# Shaping a minibinder for Immunity protein 50

How can a small helical protein grip a surface that mixes acidic side chains with aromatic and aliphatic ones? Covering nonpolar groups is generally favorable, but stripping water from a charge is costly unless a partner replaces it. This site on Immunity protein 50, from Bacillota, poses both problems.

Target, possibly one domain of the protein: MGLLLEKTEFELDIQTKDSAFFVSPGDDRDGLQYSIECSFKNKEFEGANVSPALIINWIETNVKKFENLVNLNFEVETVEEADKREDTFYVVEHEPLENYKLTVLEIQNDKAHIKCIGTAIIDGYSVPYTTGEFEIDCWLPIITNQNDWAKFDL

Starting binder: MLEKLIELLEEIIEVYRIYRFAVRRFKESGEDLDDYLSMKYYKNKLLRLIRIFRKELIRYIRELRRR

The predicted pose of the binder on its target:
Amino acid sequence: MGLLLEKTEFELDIQTKDSAFFVSPGDDRDGLQYSIECSFKNKEFEGANVSPALIINWIETNVKKFENLVNLNFEVETVEEADKREDTFYVVEHEPLENYKLTVLEIQNDKAHIKCIGTAIIDGYSVPYTTGEFEIDCWLPIITNQNDWAKFDL
Amino acid sequence: MLEKLIELLEEIIEVYRIYRFAVRRFKESGEDLDDYLSMKYYKNKLLRLIRIFRKELIRYIRELRRR
């Protein structure tokens, strides 16, 4: 459970507030919104030591209960949309994702099991820039208020 | 082109100030979640601006060298 970036596997870093499934209530008539952050432990990738990270900003939904987040999908198909949303993948720089699909697979024991697949920009300074395919499959602490961090010793 | 770089740098400086205030607020609030998320928002905005600035600078230098 972690990140597969091209052929390299990275382990999720669970000793940080930066690996979390954030859930917030919407306005009175809106459903829940959620966002995720995943931070991965340092490992060599293409000749450099990197600590990759994923940030997907708030996704609005029409569901009002946590359990109804299960099986939701959210998809971004273009780098322009990801850039507007400020959805990023970090390898050597925080670059907008080229595309991704995020699925909430299950919720259990105050954690969310998510899967995110897509294409990340690896080196955004080259011309053309280089990309890589990624797959993230991990369990993230659900954080709805500051007291939730204590449940995970954060 | 140079004017765009200057405008980006000015924006970076302004967002950096906001980010620093957001960091202080998060620490002073006892790690309030809303303050945490605000701090992360401005950090991400700052990092995005720096990335854009670096890419514009590289493009500017490359154009100067095309002579």

Every structure here is computed, and every binding outcome is inferred from those structures rather than measured. Each step alters the best design so far, called the reference. Binder residues are spelled out, while three-letter names denote target residues.

## Step 1

Leucine 33 changes to glutamine, leucine 37 to phenylalanine and arginine 51 to lysine. Both leucines rest against target Phe22, and the arginine pairs with Asp83 and Glu95.

Predicted binding is reduced. No reliable pose emerges, so contacts cannot identify the cause.

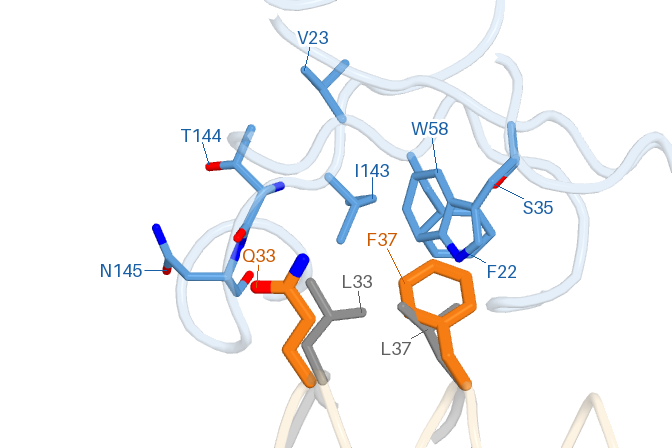
Leucine 33 to glutamine and leucine 37 to phenylalanine, overlaid on the reference pose near Phe22 and Trp58, with old side chains gray, new ones orange and target residues blue. Throughout, dashed lines are the polar contacts of just the one model drawn; the text follows the consensus of the predictions, so the two can differ.

## Step 2

This step changes glutamate 31 to glycine and arginine 62 to proline. The glutamate, in the binder's loop, pairs with target Lys17, while the arginine grazes Val127.

The pair is expected to hurt. Glycine only brushes Gln146, and proline makes no lasting contact. Proline may disturb the end of the binder's second helix.

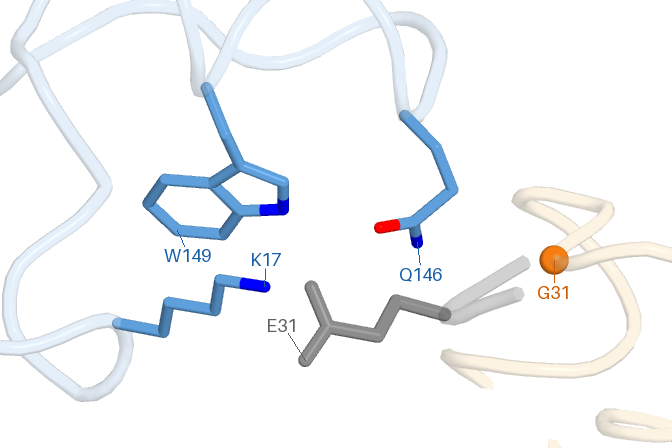
Glutamate 31 to glycine, near target Lys17 and Gln146.

## Step 3

Glutamate 31 to glycine returns, now with arginine 51 to methionine. The old residues form salt bridges with the target, glutamate to Lys17 and arginine to Asp83 and Glu95.

Predicted binding is improved, and both changes enter the reference. Glycine's backbone hydrogen-bonds to Gln146, and methionine lies against Glu93 and Glu95. Nonpolar contact with their carbon stems may substitute for charge pairing, although neither change is isolated.

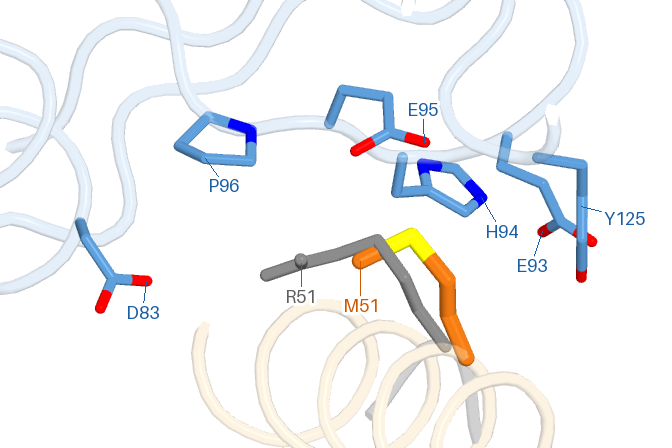
Arginine 51 to methionine, near target Asp83, Glu93 and Glu95.

## Step 4

Next come tyrosine 41 to lysine and methionine 51 to isoleucine. The tyrosine touches target Asn57 and Glu86, and the methionine touches Glu93 and Glu95.

The predicted effect is strongly negative. Lysine scarcely reaches Asn57, while isoleucine trades Glu95 for His94. Both the missing ring and isoleucine's shorter reach could contribute.

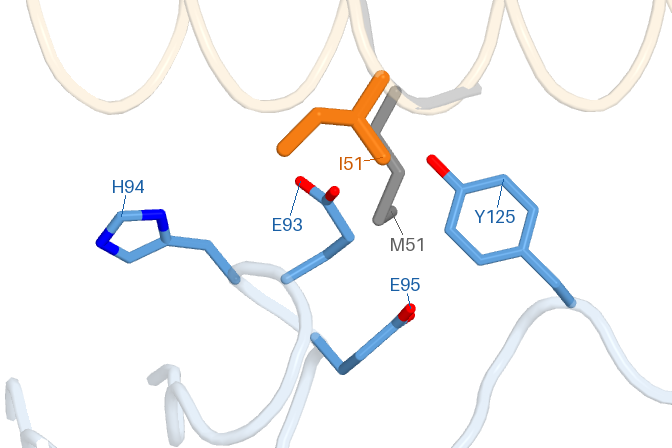
Methionine 51 to isoleucine, beside target Glu93, His94 and Glu95.

## Step 5

Glycine 31 changes to leucine, lysine 40 to arginine and methionine 51 to glutamine. Glycine bonds to target Gln146, lysine bridges Asp18 and Glu37, and methionine contacts Glu93 and Glu95.

By the model, this variant is less likely to bind. Leucine touches Gln146 without the backbone bond, arginine bridges only Glu37, and glutamine leaves Glu95 while bonding to His94's backbone. The losses apparently outweigh the gains.

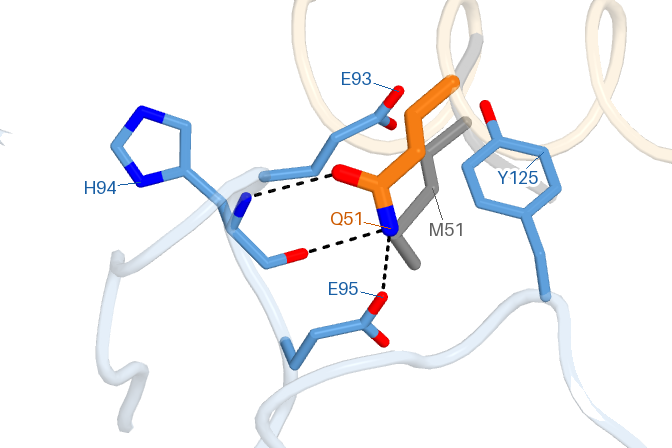
Methionine 51 to glutamine, beside target Glu93 and His94.

## Step 6

Tyrosine 41 to lysine is paired with arginine 48 to isoleucine. The tyrosine meets target Asn57 and Glu86, while the arginine bridges Asp83 and Glu86 and contacts Thr88 and His94.

The variant is predicted to bind more weakly. Lysine finds no stable partner, and isoleucine sits against Glu86 and Thr88 without salt bridges. Together with step 4, this suggests the tyrosine ring is useful.

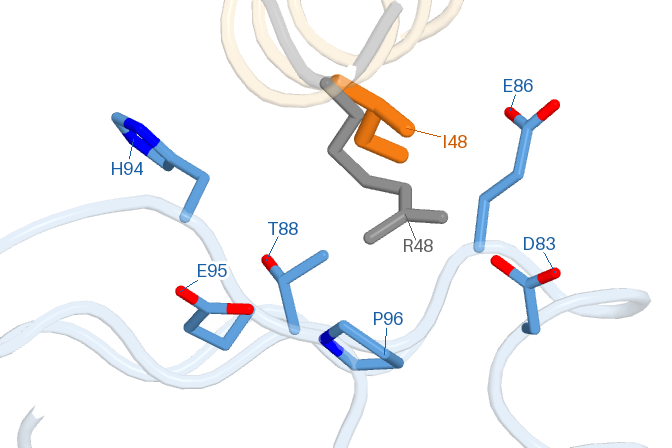
Arginine 48 to isoleucine, near target Asp83, Glu86 and Thr88.

## Step 7

The only change is tyrosine 36 to phenylalanine, removing the hydroxyl from a ring that leans on target Phe22.

This is expected to help, and it joins the reference. The ring now contacts Lys17 and Trp149 as well, and the binder's loop bonds to Gln146 through the backbones of residues 30 and 32 instead of 31. Without a hydroxyl to satisfy, the ring probably settles more easily among its aromatic neighbors.

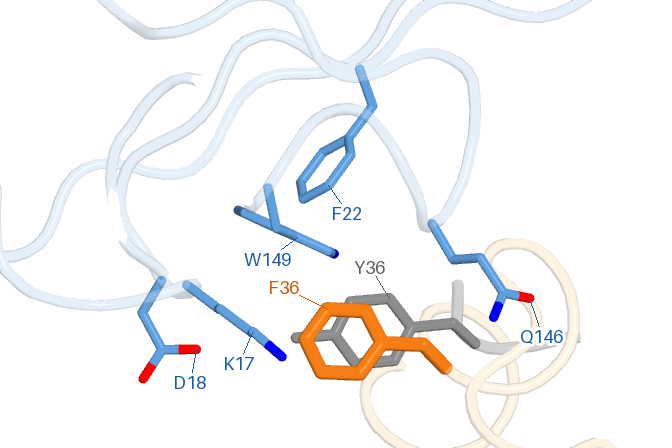
Tyrosine 36 to phenylalanine, among target Lys17, Phe22 and Trp149.

## Step 8

Isoleucine 52 changes to lysine and arginine 54 to lysine. The isoleucine has no consistent partner, whereas the arginine pairs with target Glu93 and hydrogen-bonds to Tyr125.

The predicted effect is positive, and both are carried forward. Lysine 52 forms a salt bridge with Asp83, while lysine 54 keeps both neighbors but loses the hydrogen bond. The added bridge is the likelier benefit.

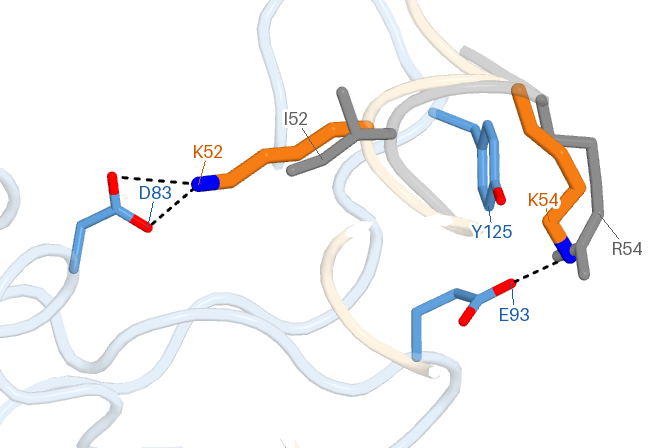
Isoleucine 52 and arginine 54 to lysine, near target Asp83, Glu93 and Tyr125.

## Step 9

Here the changes are lysine 54 to arginine and isoleucine 58 to valine. Both old residues touch target Tyr125, and the lysine also bridges Glu93.

Predicted binding is essentially unchanged, so the reference stands. Arginine restores the hydrogen bond to Tyr125, and valine still reaches that ring. This patch seems to tolerate conservative swaps.

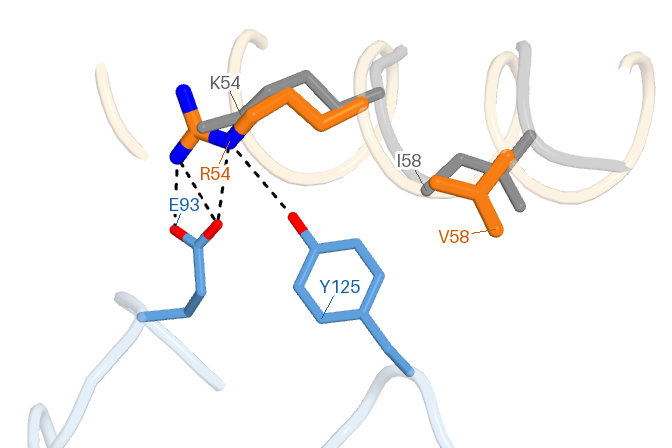
Lysine 54 to arginine and isoleucine 58 to valine, beside target Glu93 and Tyr125.

## Step 10

Leucine 33 changes to lysine. The leucine nestles among target Phe22, Ile143, Thr144 and Asn145.

Predicted binding is sharply reduced, and the model cannot place the binder reliably. The likely reason is the cost of putting a charge where a hydrophobic side chain fits.

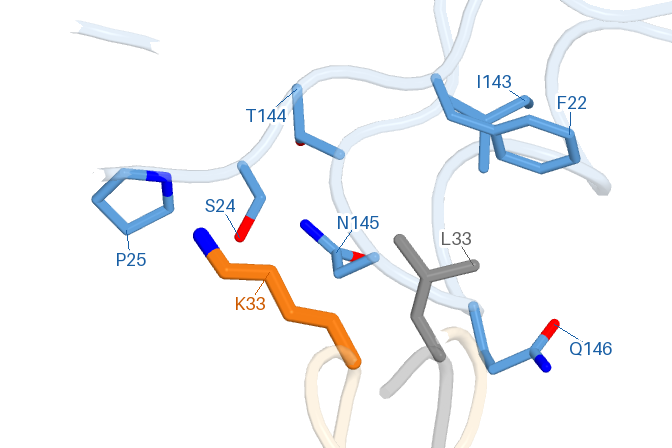
Leucine 33 to lysine, near target Phe22 and Ile143.

## Step 11

This step combines glycine 31 to leucine, leucine 33 to aspartate and leucine 47 to asparagine. Glycine skims target Gln146, leucine 33 covers Phe22 and Ile143, and leucine 47 touches His94.

The variant is far less likely to bind, by the model. Positions 31 and 47 keep their partners, but aspartate abandons the nonpolar patch, contacting Asn145 and Gln146's backbone. The loop's backbone bonds to Gln146 also vanish. As in step 10, charge at position 33 is the main suspect.

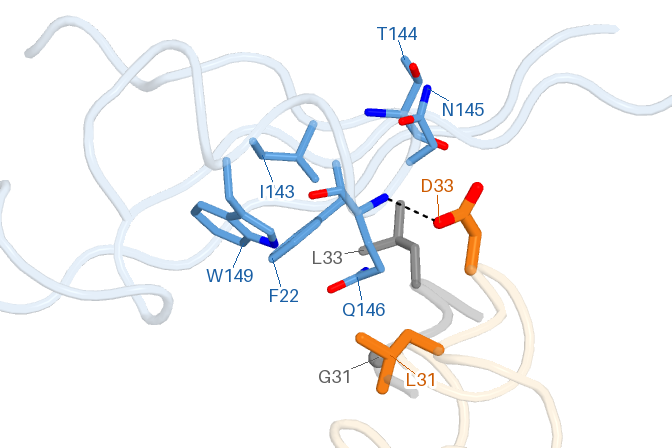
Leucine 33 to aspartate and glycine 31 to leucine, near target Phe22 and Gln146.

## Step 12

Lysine 40 changes to valine and arginine 48 to glutamate. The lysine bridges target Asp18 and Glu37, and the arginine bridges Asp83 and Glu86.

Together they are expected to hurt greatly. No dependable pose results, but removing positive charges and adding a negative one plausibly creates repulsion from this acidic surface.

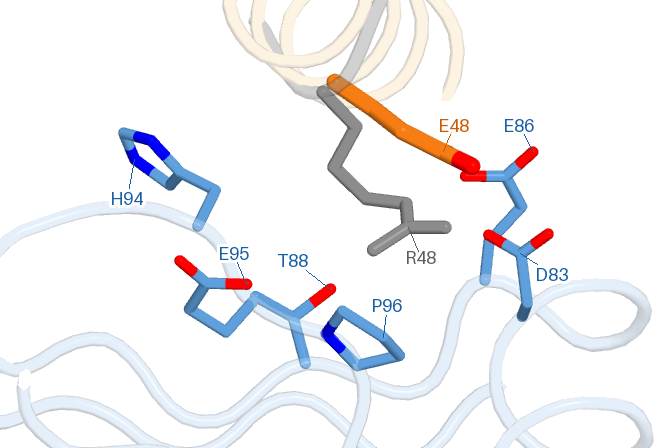
Arginine 48 to glutamate, overlaid on the reference pose near target Asp83 and Glu86.

## Step 13

Leucine 33 to aspartate now accompanies methionine 51 to lysine. The leucine occupies the target's Phe22 patch, and the methionine lies along Glu93, His94 and Glu95.

Much weaker binding is predicted. The pose is uncertain, though the result again fits a need for a nonpolar residue at position 33.

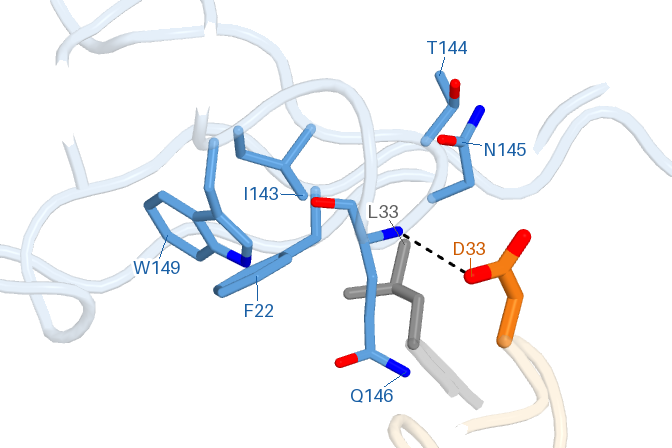
Leucine 33 to aspartate, near target Phe22, Ile143 and Trp149.

## Step 14

Aspartate 32 changes to asparagine and arginine 48 to isoleucine. The aspartate's backbone bonds to target Gln146, while the arginine engages Asp83, Glu86, His94 and Pro96.

The predicted effect is about neutral, and neither is kept. Asparagine preserves the backbone bond, and isoleucine rests on Glu86 and Thr88. That packing may offset the lost salt bridges.

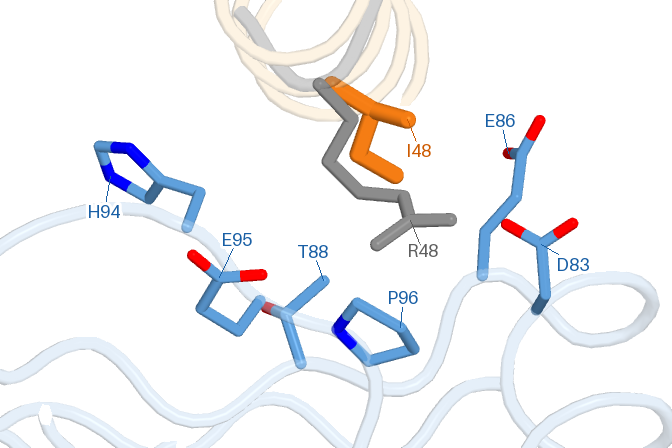
Arginine 48 to isoleucine, beside target Glu86, Thr88 and His94.

## Step 15

The changes are phenylalanine 36 to tyrosine and lysine 45 to glutamate. The ring contacts target Lys17, Phe22 and Trp149, and the lysine pairs with Glu86.

Predicted binding is greatly reduced. Tyrosine touches Phe22 and Gln146 but loses Lys17 and Trp149, while glutamate sits close to the like-charged Glu86. Repulsion probably compounds the cost of reversing step 7.

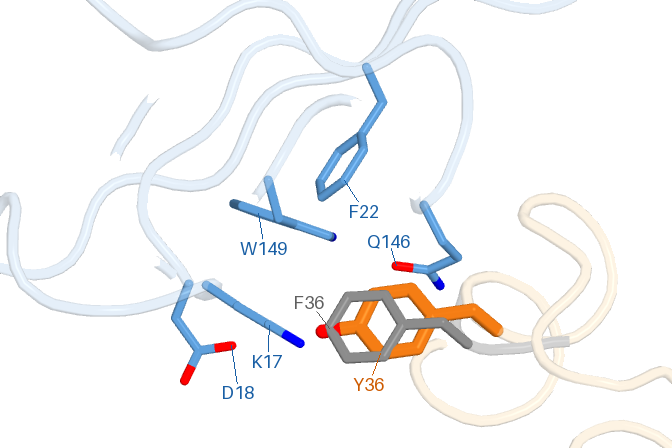
Phenylalanine 36 to tyrosine, near target Phe22, Gln146 and Trp149.

## Step 16

Phenylalanine 21 changes to tyrosine, leucine 47 to glycine and arginine 48 to isoleucine. The phenylalanine has no regular target contact, the leucine touches His94, and the arginine bridges Asp83 and Glu86.

This variant is predicted to bind more tightly and becomes the reference. Tyrosine 21 stays unengaged, glycine hardly meets His94, and isoleucine lies against Glu86 and Thr88. Tyrosine 41 gains a hydrogen bond to Glu86, which may help, but the contacts do not clearly explain the gain.

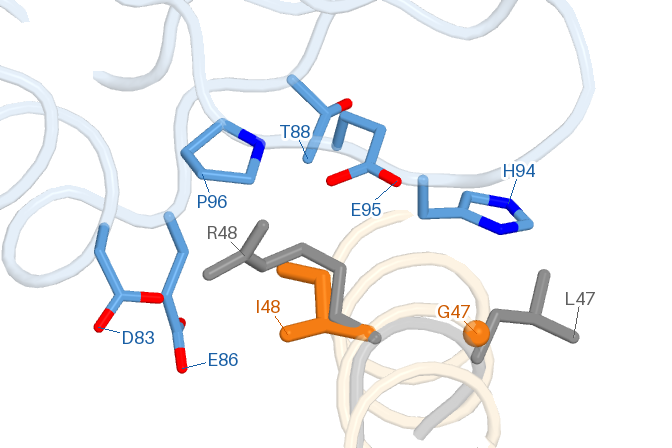
Arginine 48 to isoleucine and leucine 47 to glycine, near target Glu86, Thr88 and His94.

## Step 17

Glycine 30 changes to tyrosine and asparagine 44 to tryptophan. Glycine's backbone bonds to target Gln146, while asparagine touches Ile55 and bonds to Thr88 and Glu86's backbone.

The combination is expected to hurt severely. Tryptophan spreads across Ile55, Asn57, Glu86 and Thr88 but loses the bond to Glu86, and tyrosine merely grazes Gln146. Extra bulk seems a poor trade for those hydrogen bonds and glycine's flexibility.

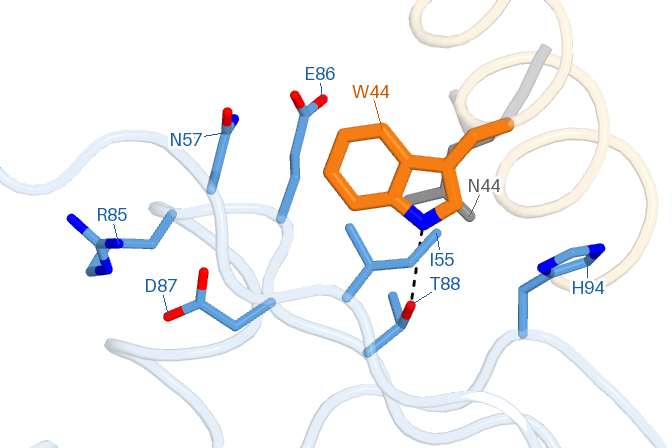
Asparagine 44 to tryptophan, among target Ile55, Asn57, Glu86 and Thr88.

## What this target wants

The best design comes from step 16, with predicted binding far better than at the start: MLEKLIELLEEIIEVYRIYRYAVRRFKESGGDLDDFLSMKYYKNKLGILIMKFKKELIRYIRELRRR

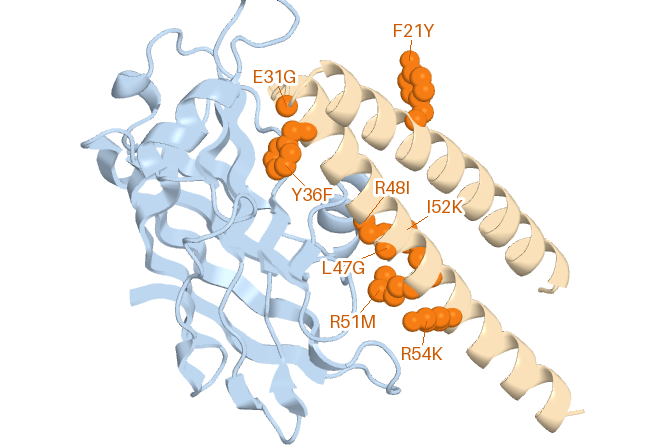
The final complex, with the target pale blue, the binder pale orange and side chains that differ from the start as orange spheres.

The binder's loop and second helix carry the interface. The predictions favor a nonpolar cluster of leucine 33, phenylalanine 36 and leucine 37 around target Phe22, with positions 33 and 36 supported by single changes. Beside it, they favor a glycine-rich loop offering backbone bonds to Gln146.

Along the acidic surface, the preferred design uses lysines: 40 for Asp18 and Glu37, 45 for Glu86, 52 for Asp83, 54 for Glu93 and 55 for Glu95. Tyrosine 41 and asparagine 44 add hydrogen bonds, while isoleucine 48, methionine 51 and isoleucine or valine 58 supply nonpolar contact. These assignments are less certain, resting on contacts and combined changes.

The predictions argue against charge at position 33 and a hydroxyl on ring 36. More tentatively, they disfavor acids at 45 or 48, losing the ring at 41, and bulky residues in the loop or at 44.